# Mutating a nanobody against acyl carrier protein

The target is an acyl carrier protein from unclassified Betaproteobacteria.

Target sequence: MANELQQKIQRFILENYLFTDDPAALSPDESLLKQGIVDSTGMMQIIAFIEEELGVPVADEEMIPENLESVNKIVRFALSKLQTA

Starting nanobody, numbered sequentially along the chain: QVQLQESGGGLVQPGGSLRLSCAASGLTSSPNRMSWYRQAPGKERELVATTAYSVDITQYADSVKGRFTISRDNAKNTVSLQMNSLKPEDTAVYYCNLIIVRSRVYDDYWGQGTQVTVSS

Structure prediction before any mutation:
């Protein structure tokens, strides 16, 4: 369940921002912004991807590093949105 | 227009089972999430179960885990809730909810509700 979501998010980032299908190119704990993997536009595209995959809205005030900085943080945040619906 | 129709509610004794069903019509796109909520008299509406369409992720309220099972038939745009081991505290109006997200536009649809009463 959560593993499937992690794999989809990781693949989305690998394909669109790292241009590879190699999972070793992206650690699920590394910072997407500090490592220069994505910029602010890229984070918005990741957010839109999550909104469509789970049918959950992400508010502007939720777009913070604590929620979005790494693949693992994004997965944890996305799953929490399903519980608070 | 999008319409949701719940069915399967009724009166049942404690320990019994019911299966709720929700059929969606008028859809112009596939749903992103389908859910069941319930509202008991004098209480706020609460999430019971939810399932995402694109990933196999299902969440349940703690109070129903192990007793209730949500399932969906994406070809028929139908979601069901199997409710086993029912308790008097499960008494409520149960609502089907459907979410469609398109280009960050979030559309939220609700059924009219079906009454579930658990009483001897």
């Amino acid at each position: 369940m959560a593993n499937e979501l992690q794999q989809k998010i990781q693949r989305f980032i690998l394909e669109n921002y790292l241009f590879t299908d190699d999972p070793a190119a992206l650690s699920p704990d590394e910072s997407l912004l500090k490592q220069g993997i994505v910029d602010s536009t890229g984070m918005m595209q990741i957010i839109a991807f999550i909104e469509e995959e789970l049918g959950v809205p992400v508010a502007d005030e939720e777009m913070i590093p604590e929620n979005l900085e790494s693949v693992n943080k994004i997965v944890r945040f996305a799953l929490s949105k399903l519980q608070t619906a | 227009q999008v319409q949701l129709q719940e069915s399967g509610g009724g009166l049942v004794q404690p320990g019994g089972s019911l299966r709720l069903s929700c059929a969606a019509s008028g859809l112009t796109s596939s749903p992103n999430r389908m859910s069941w909520y319930r509202q008991a008299p004098g209480k706020e509406r609460e999430l019971v179960a939810t399932t995402a369409y694109s990933v196999d992720i299902t969440q349940y309220a703690d109070s129903v885990k192990g007793r209730f099972t949500i399932s969906r038939d994406n070809a028929k745009n139908t979601v069901s809730l199997q409710m086993n081991s029912l308790k008097p505290e499960d008494t409520a109006v149960y609502y089907c909810n459907l979410i469609i997200v398109r280009s960050r536009v979030y559309d939220d649809y609700w059924g009219q509700g079906t009454q579930v009463t658990v009483s001897s």

All structures here are computed rather than measured, so every effect on binding is a prediction.

## Asp56 to Asn, Ser103 to Ile, Arg104 to His

Is the binder improved by these three mutations? It appears not; predicted binding worsens greatly, and no reliable pose emerges. In the starting design, Arg104 in CDR3 packs against target Ala48 and forms a salt bridge with Glu51, which the shorter, mostly neutral histidine probably cannot match. Asp56 in CDR2 hydrogen-bonds through its backbone to target Glu4, while Ser103 only grazes Glu52. The starting design remains the incumbent, the best so far.

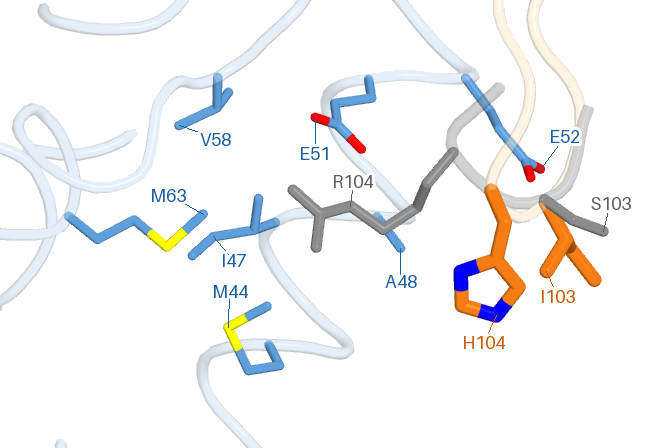
Arg104 to His and Ser103 to Ile, overlaid on the earlier pose near target Ala48, Glu51 and Glu52, with old side chains gray, new ones orange and target residues blue. Throughout, dashed lines are the polar contacts of just the one model drawn; the description keeps to bonds found in a majority of the models.

## Thr50 to Trp, Asp56 to Arg, Ile57 to Met

Could these CDR2 mutations boost affinity? No, they likely reduce it sharply, leaving the pose uncertain. The binder's Ile57 sits against target Met1, Leu5, Leu79 and Leu82, a hydrophobic patch that flexible methionine may fill less snugly. Tryptophan adds considerable bulk where Thr50 just brushes Leu82, and arginine reverses the charge at position 56.

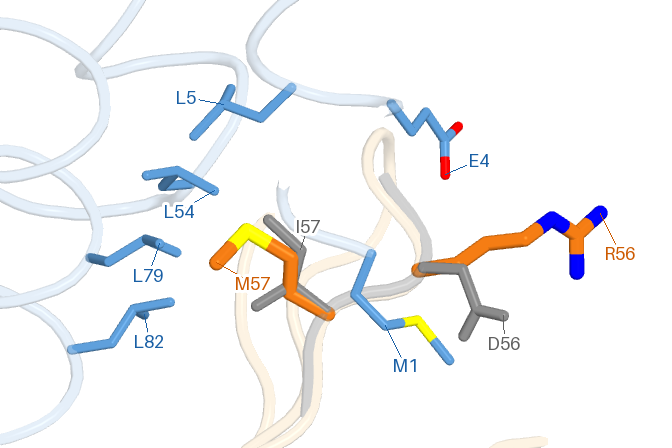
Ile57 to Met and Asp56 to Arg, overlaid on the earlier pose near target Met1, Glu4, Leu5, Leu79 and Leu82.

## Thr50 to Tyr, Ser54 to Asp, Tyr106 to Ser

Is this combination affinity-enhancing, affinity-reducing or affinity-neutral? It is predicted to be strongly affinity-reducing, with no dependable pose. The binder's Ser54 hydrogen-bonds through its backbone to target Lys8 and rests against Glu53, which could repel an aspartate. Serine also lacks the ring that Tyr106 lays against target Val56 and Pro57, and position 50 again receives a bulky aromatic.

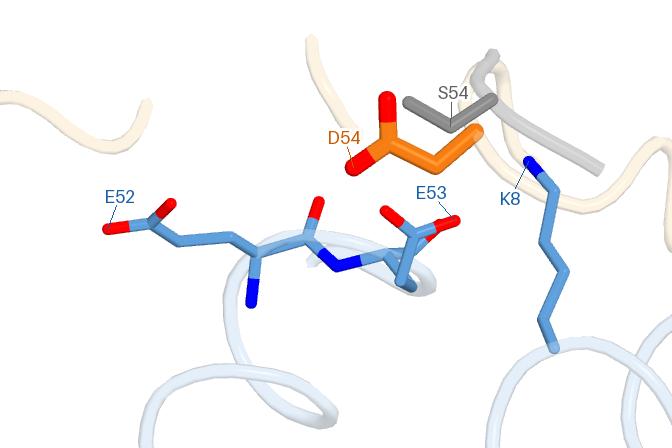
Ser54 to Asp, overlaid on the earlier pose near target Lys8, Glu52 and Glu53.

## Asn32 to Ser, Ala52 to Pro, Asp56 to Ser

Do these mutations strengthen or weaken the complex? They are predicted to weaken it greatly, and the binder cannot be placed reliably. Asn32 in CDR1 hydrogen-bonds to the backbone of target Glu52, which serine may be too short to reach. Proline stiffens CDR2 where Ala52 touches target Leu54, and position 56 loses its charge. Any of the three could be responsible.

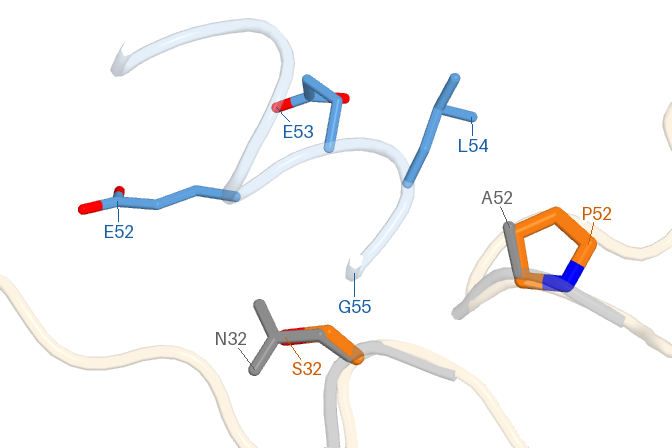
Asn32 to Ser and Ala52 to Pro, overlaid on the earlier pose near target Glu52 and Leu54.

## Ser54 to Ala, Val105 to Ile, Tyr106 to Lys

Is this variant going to bind the target worse? Yes, far worse in the prediction, with no trustworthy pose. Alanine could in principle keep Ser54's backbone bond to target Lys8, and Val105 has no steady contact to lose. Suspicion falls on lysine, a charged, flexible substitute for the ring against target Val56 and Pro57.

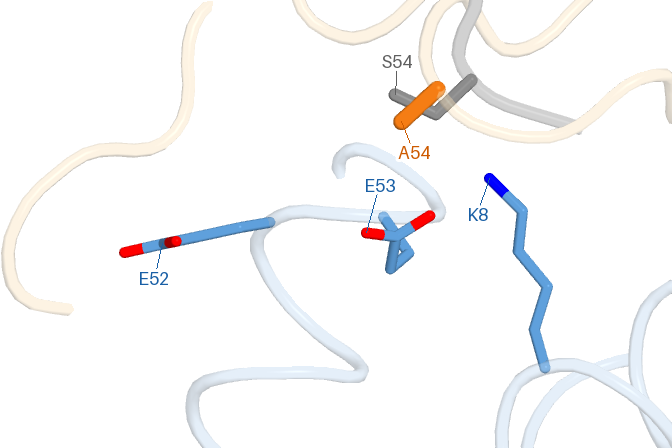
Ser54 to Ala, with target Lys8, Glu52 and Glu53.

## Arg33 to His, Ala52 to Thr, Ile57 to Val

Would you expect this variant to bind more tightly or more loosely than the incumbent? More loosely, the prediction says, and its pose is unresolved. Arg33 in CDR1 packs against target Leu54 and Gly55 and hydrogen-bonds to both backbones, a reach that histidine lacks. Threonine adds a branch beside Leu54, while valine offers the hydrophobic patch one carbon fewer.

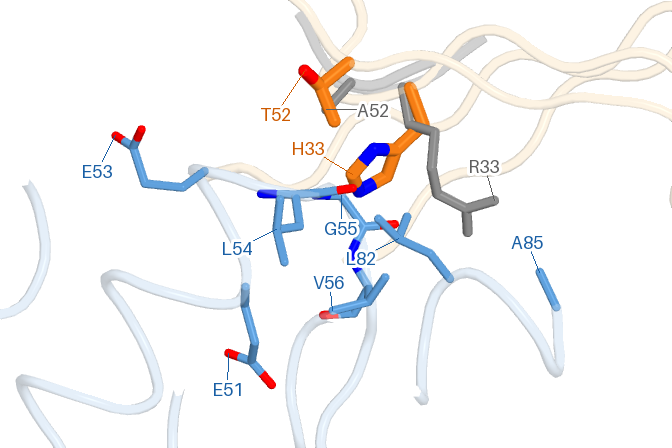
Arg33 to His and Ala52 to Thr, overlaid on the earlier pose near target Leu54 and Gly55.

## Ser54 to Ala, Ile99 to Val, Ser103 to Tyr

Does this set improve the binder? It appears so; predicted binding strengthens. Where Ser103 only grazed target Glu52, Tyr103 makes a backbone hydrogen bond to it and packs against Ala48, whose small side chain plausibly leaves room for a ring. Ala54 keeps its contacts with target Lys8 and Glu53, and Val99 still touches Gly55. Tyrosine is the likeliest contributor, though it is not tested alone. All three mutations carry forward in the new incumbent.

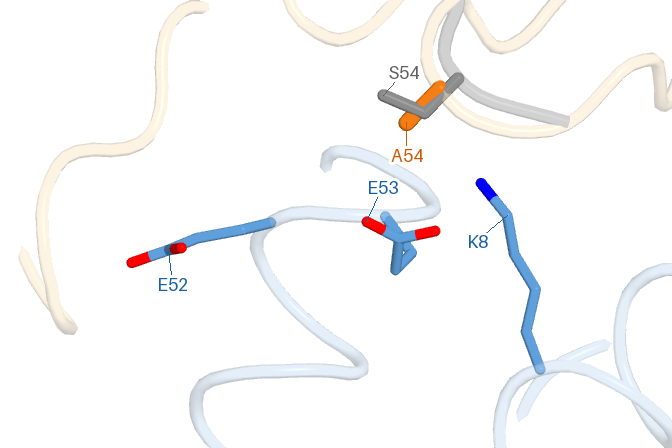
Ser54 to Ala beside target Lys8, Glu52 and Glu53.

## Asn32 to Met, Arg33 to Gly, Arg102 to His

Could these changes raise affinity? No, they likely lower it steeply, and no convincing pose is found. Methionine and glycine remove the polar groups with which CDR1 bonds to the backbone of target Glu52, Leu54 and Gly55. The binder's Arg102 only skims Glu52, although its charge may suit this acidic surface.

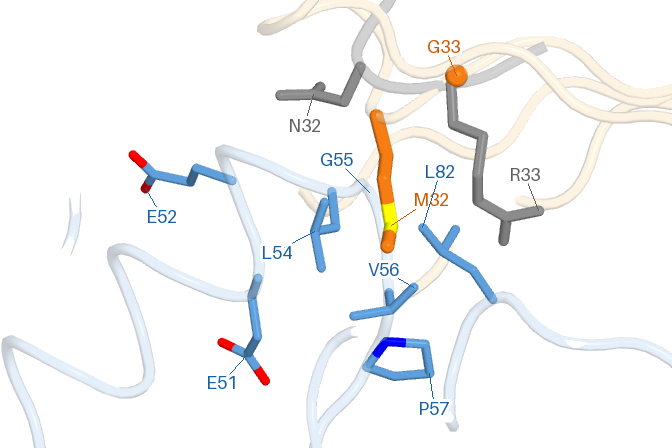
Asn32 to Met and Arg33 to Gly, overlaid on the earlier pose near target Glu52, Leu54 and Gly55.

## Asp56 to Ser, Val99 to Ala, Tyr106 to Ile

How would you categorise this trio's effect on affinity? As strongly reducing, by prediction, with the pose left in doubt. Alanine may fall short of target Gly55, which Val99 touches. Isoleucine is hydrophobic but lacks Tyr106's flat face for target Pro57. Serine could keep the backbone bond at position 56, so the contacts do not reveal its effect.

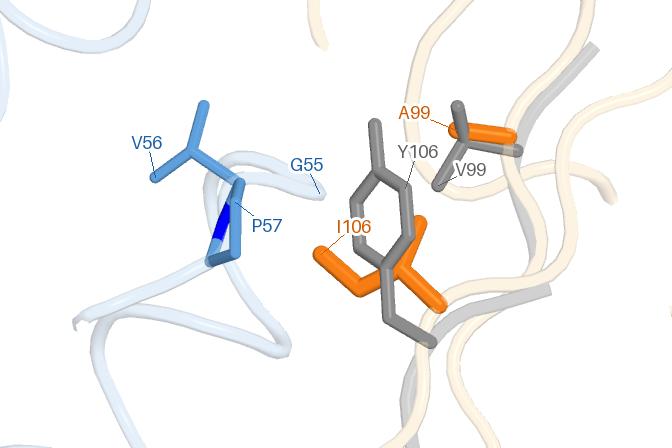
Tyr106 to Ile and Val99 to Ala, with target Gly55, Val56 and Pro57.

## Ala54 to Leu, Val55 to Gly, Arg102 to Lys

Does this variant form a stronger or a weaker complex? A much weaker one is predicted, without a settled pose. Leucine may crowd the space where Ala54 meets target Lys8 and Glu53. Glycine removes the side chain that Val55 rests on target Glu4 and Lys8, and may loosen CDR2. Lysine, at least, preserves the charge at position 102.

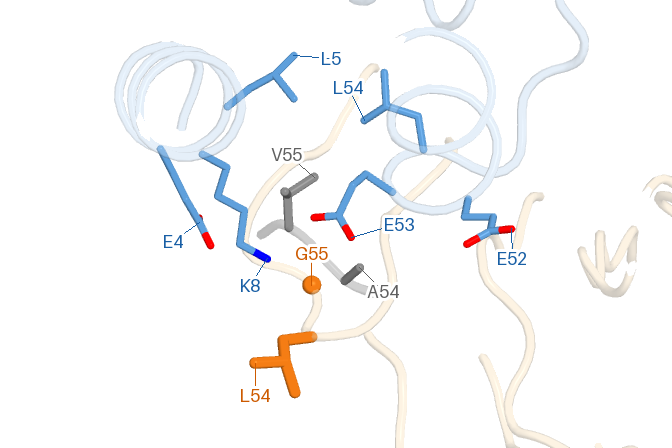
Ala54 to Leu and Val55 to Gly, overlaid on the earlier pose near target Glu4, Lys8 and Glu53.

## Arg33 to Ser, Thr50 to Asp, Val101 to Ile

Will these mutations make binding worse? Yes, much worse by prediction, and the binder's placement is unreliable. Serine probably cannot reproduce Arg33's bonds to the target backbone, and aspartate puts a charge beside hydrophobic target Leu82. Isoleucine is a milder change, adding one carbon where Val101 meets target Glu51, Glu52 and Gly55.

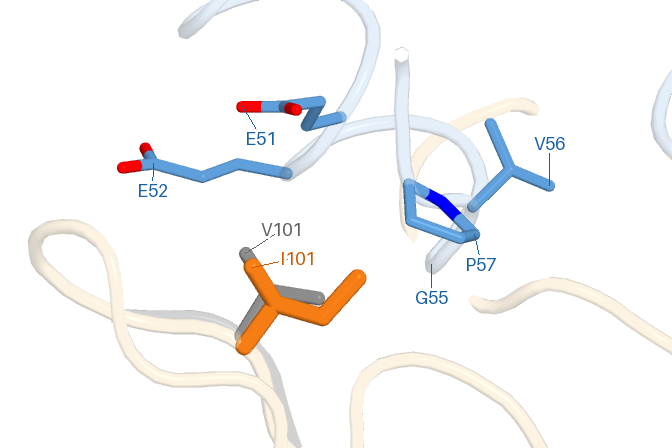
Val101 to Ile, overlaid on the earlier pose near target Glu51, Glu52 and Gly55.

## Val55 to Lys, Asp56 to Lys, Tyr103 to Leu

Can you tell whether this variant holds the target more tightly or more loosely than the incumbent? Far more loosely, in the model, with no clear pose. Two lysines might attract target Glu4, but they also bring positive charge close to Lys8. Meanwhile leucine replaces the ring that Tyr103 sets against target Ala48.

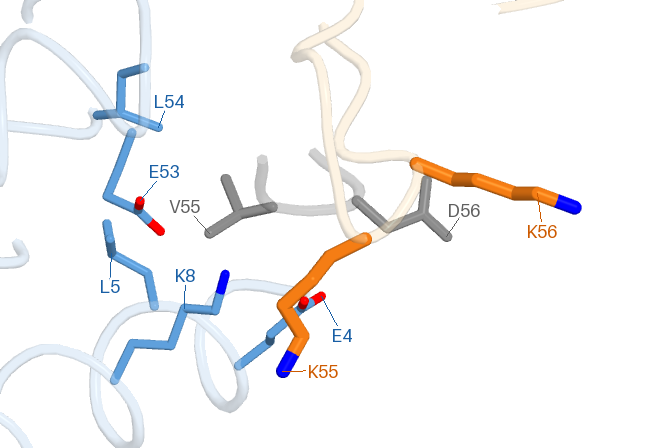
Val55 to Lys and Asp56 to Lys, overlaid on the earlier pose near target Glu4 and Lys8.

## Arg33 to Thr, Thr50 to Phe, Gln59 to Asn

Is the binder better for these substitutions? It appears not; predicted binding falls greatly, and the pose is indeterminate. In the incumbent, Gln59 packs against target Leu82 and hydrogen-bonds to the backbone of Gln83, which shorter asparagine may miss. Threonine likewise lacks Arg33's reach, and phenylalanine may be too large beside Leu82.

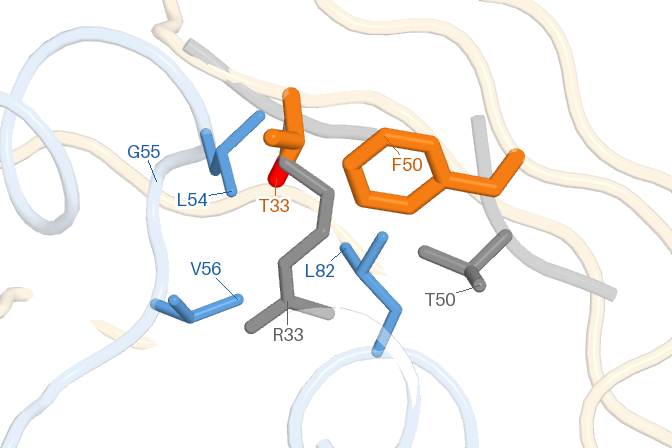
Arg33 to Thr and Thr50 to Phe, with target Leu54, Gly55 and Leu82.

## Asp56 to Ser, Arg102 to Ile, Tyr106 to His

Might this combination boost affinity? No, it likely causes a large drop, with no credible pose. Histidine keeps a ring for target Val56 and Pro57, but a smaller, more polar one. The other mutations remove charges near target Glu4 and Glu52, and the contacts do not single out a cause.

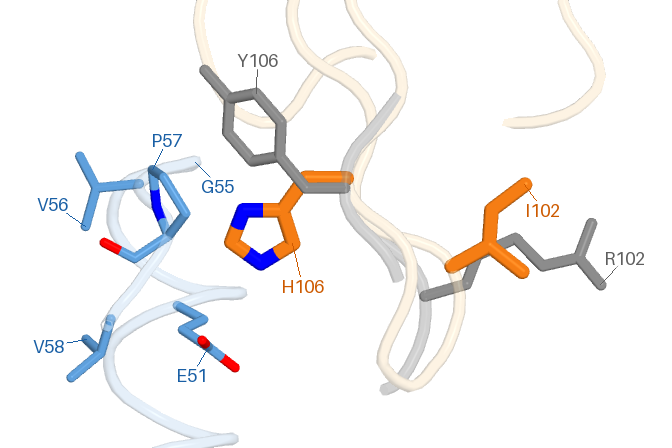
Tyr106 to His and Arg102 to Ile, overlaid on the earlier pose near target Glu51, Val56 and Pro57.

## Arg33 to Thr, Gln59 to Leu, Tyr103 to Lys

Are these mutations enhancing, reducing or neutral for affinity? Strongly reducing, according to a prediction that yields no firm pose. Leucine could pack against target Leu82, but its side chain cannot hydrogen-bond to Gln83. Lysine might suit the nearby target glutamates, yet it gives up the ring against Ala48, and Arg33's long side chain is gone again.

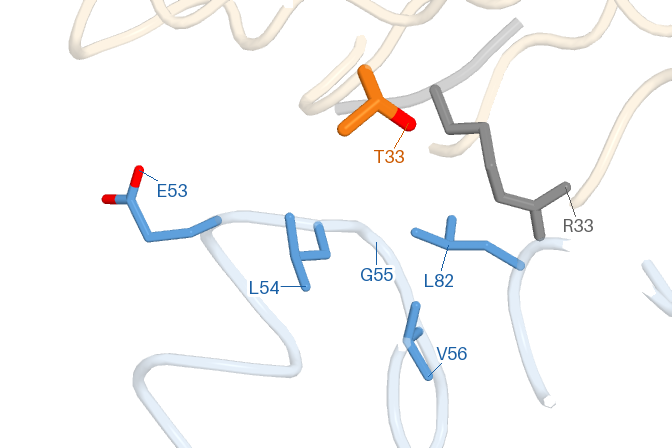
Arg33 to Thr, with target Glu53, Leu54 and Gly55.

## Thr50 to Ile, Val55 to Glu, Thr58 to Ser

Do these CDR2 changes strengthen or weaken the complex? They weaken it in the model. Ile50 now packs against target Leu82, and Ser58 grazes Met1 just as threonine did. Glu55, however, has no steady contact where valine met target Glu4 and Lys8, perhaps because Glu4 repels it.

Elsewhere, the binder's Arg33 loses its hold on target Leu54, and Ala54 trades its hydrogen bond to Lys8 for packing. New contacts from the binder's Asn32 to target Glu52, and from its Tyr53 backbone to target Glu53, apparently do not compensate.

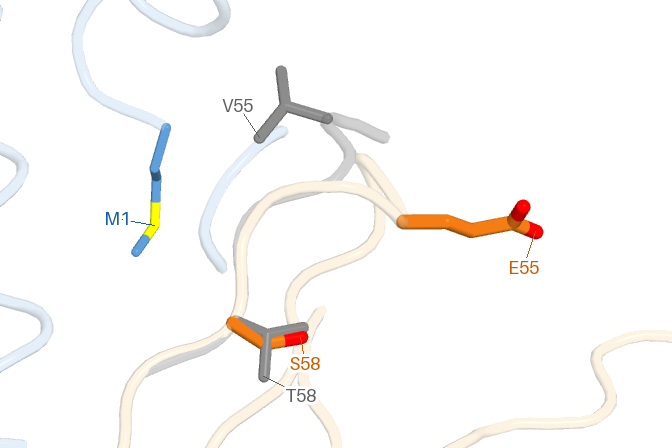
Val55 to Glu and Thr58 to Ser, with target Met1 and the old binder overlaid on the new pose.

## Ser29 to Val, Ala52 to Pro, Val101 to Ile

Is this variant going to bind worse? No, it is predicted to bind better. Pro52 keeps alanine's contact with target Leu54 and adds Leu82. Ile101 retains target Glu51 and Gly55 while exchanging Glu52 for hydrophobic Val56. Position 29 makes no steady contact before or after.

The added nonpolar packing may outweigh two losses: Gln59's hydrogen bond to target Gln83 and Tyr106's contact with Val56. Pro52 and Ile101 each appeared in a much poorer variant, so the accompanying mutations evidently matter. All three changes join the incumbent.

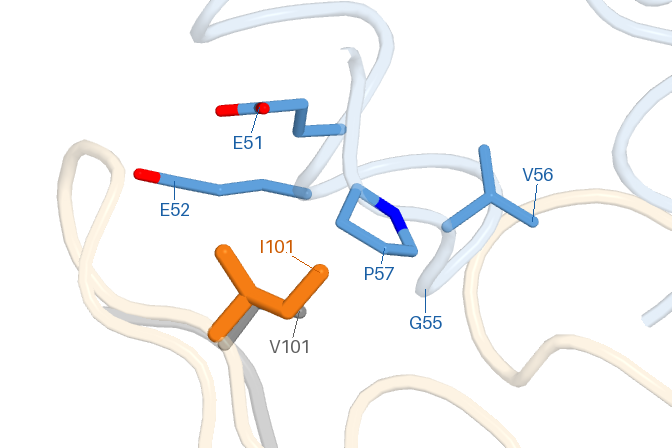
Val101 to Ile, with target Glu51, Glu52, Gly55 and Val56.

## Asn32 to Ser, Ile57 to Val, Tyr106 to Lys

Would you say this variant binds more tightly or more loosely than the incumbent? Much more loosely, by prediction, and without a reliable pose. Serine shortens the reach toward the backbone of target Glu52, valine trims the side chain against the hydrophobic patch, and lysine removes the ring against Pro57. The incumbent stays.

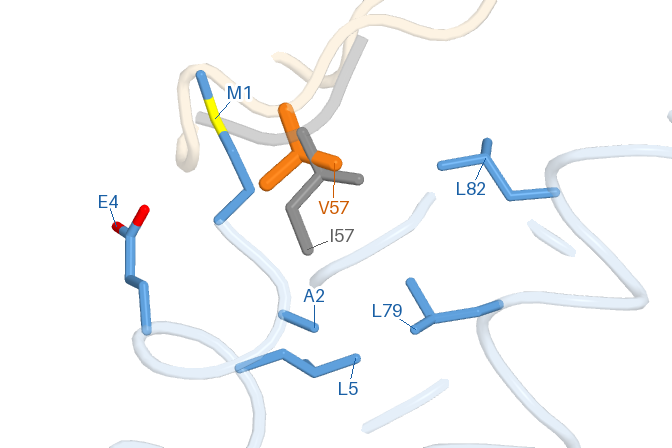
Ile57 to Val, overlaid on the earlier pose near target Met1, Leu5, Leu79 and Leu82.

## What the predictions favor

The best design carries Ser29 to Val, Ala52 to Pro, Ser54 to Ala, Ile99 to Val, Val101 to Ile and Ser103 to Tyr. It is predicted to bind far better than the start, with moderate confidence in its interface.

Final sequence: QVQLQESGGGLVQPGGSLRLSCAASGLTVSPNRMSWYRQAPGKERELVATTPYAVDITQYADSVKGRFTISRDNAKNTVSLQMNSLKPEDTAVYYCNLVIIRYRVYDDYWGQGTQVTVSS

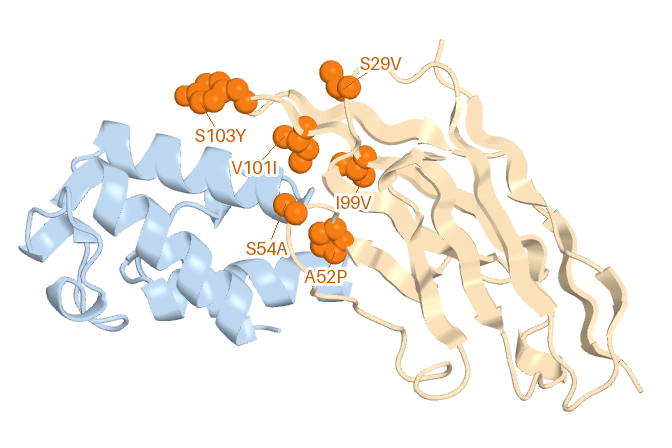
The final complex, with the target pale blue, the binder pale orange and the mutated side chains as orange spheres.

In CDR1, the predictions favor polar side chains long enough to bond to the target backbone: Asn32 for Glu52, and Arg33 for Leu54 and Gly55. In CDR2, they favor compact nonpolar packing, with Ile57 on target Met1, Leu5, Leu79 and Leu82, Pro52 on Leu54 and Leu82, and Val55 on Lys8. Small Ala54 and Asp56 supply backbone bonds to target Lys8 and Glu4, while Thr50 and Gln59 lie against Leu82.

In CDR3, they favor aliphatic Val99 and Ile101 around target Gly55, aromatic Tyr103 on Ala48 and Tyr106 on Pro57, and positively charged Arg104 paired with Glu51.

Since mutations always come in threes, the cautions are inferences. Every variant that replaces the binder's Asn32, Arg33, Asp56, Ile57 or Tyr106 fares worse in the predictions, as does each with an aromatic or aspartate at position 50, a large or acidic residue at 54, or glycine or a charge at 55. The predictions favor keeping the existing anchors and adding packing around them.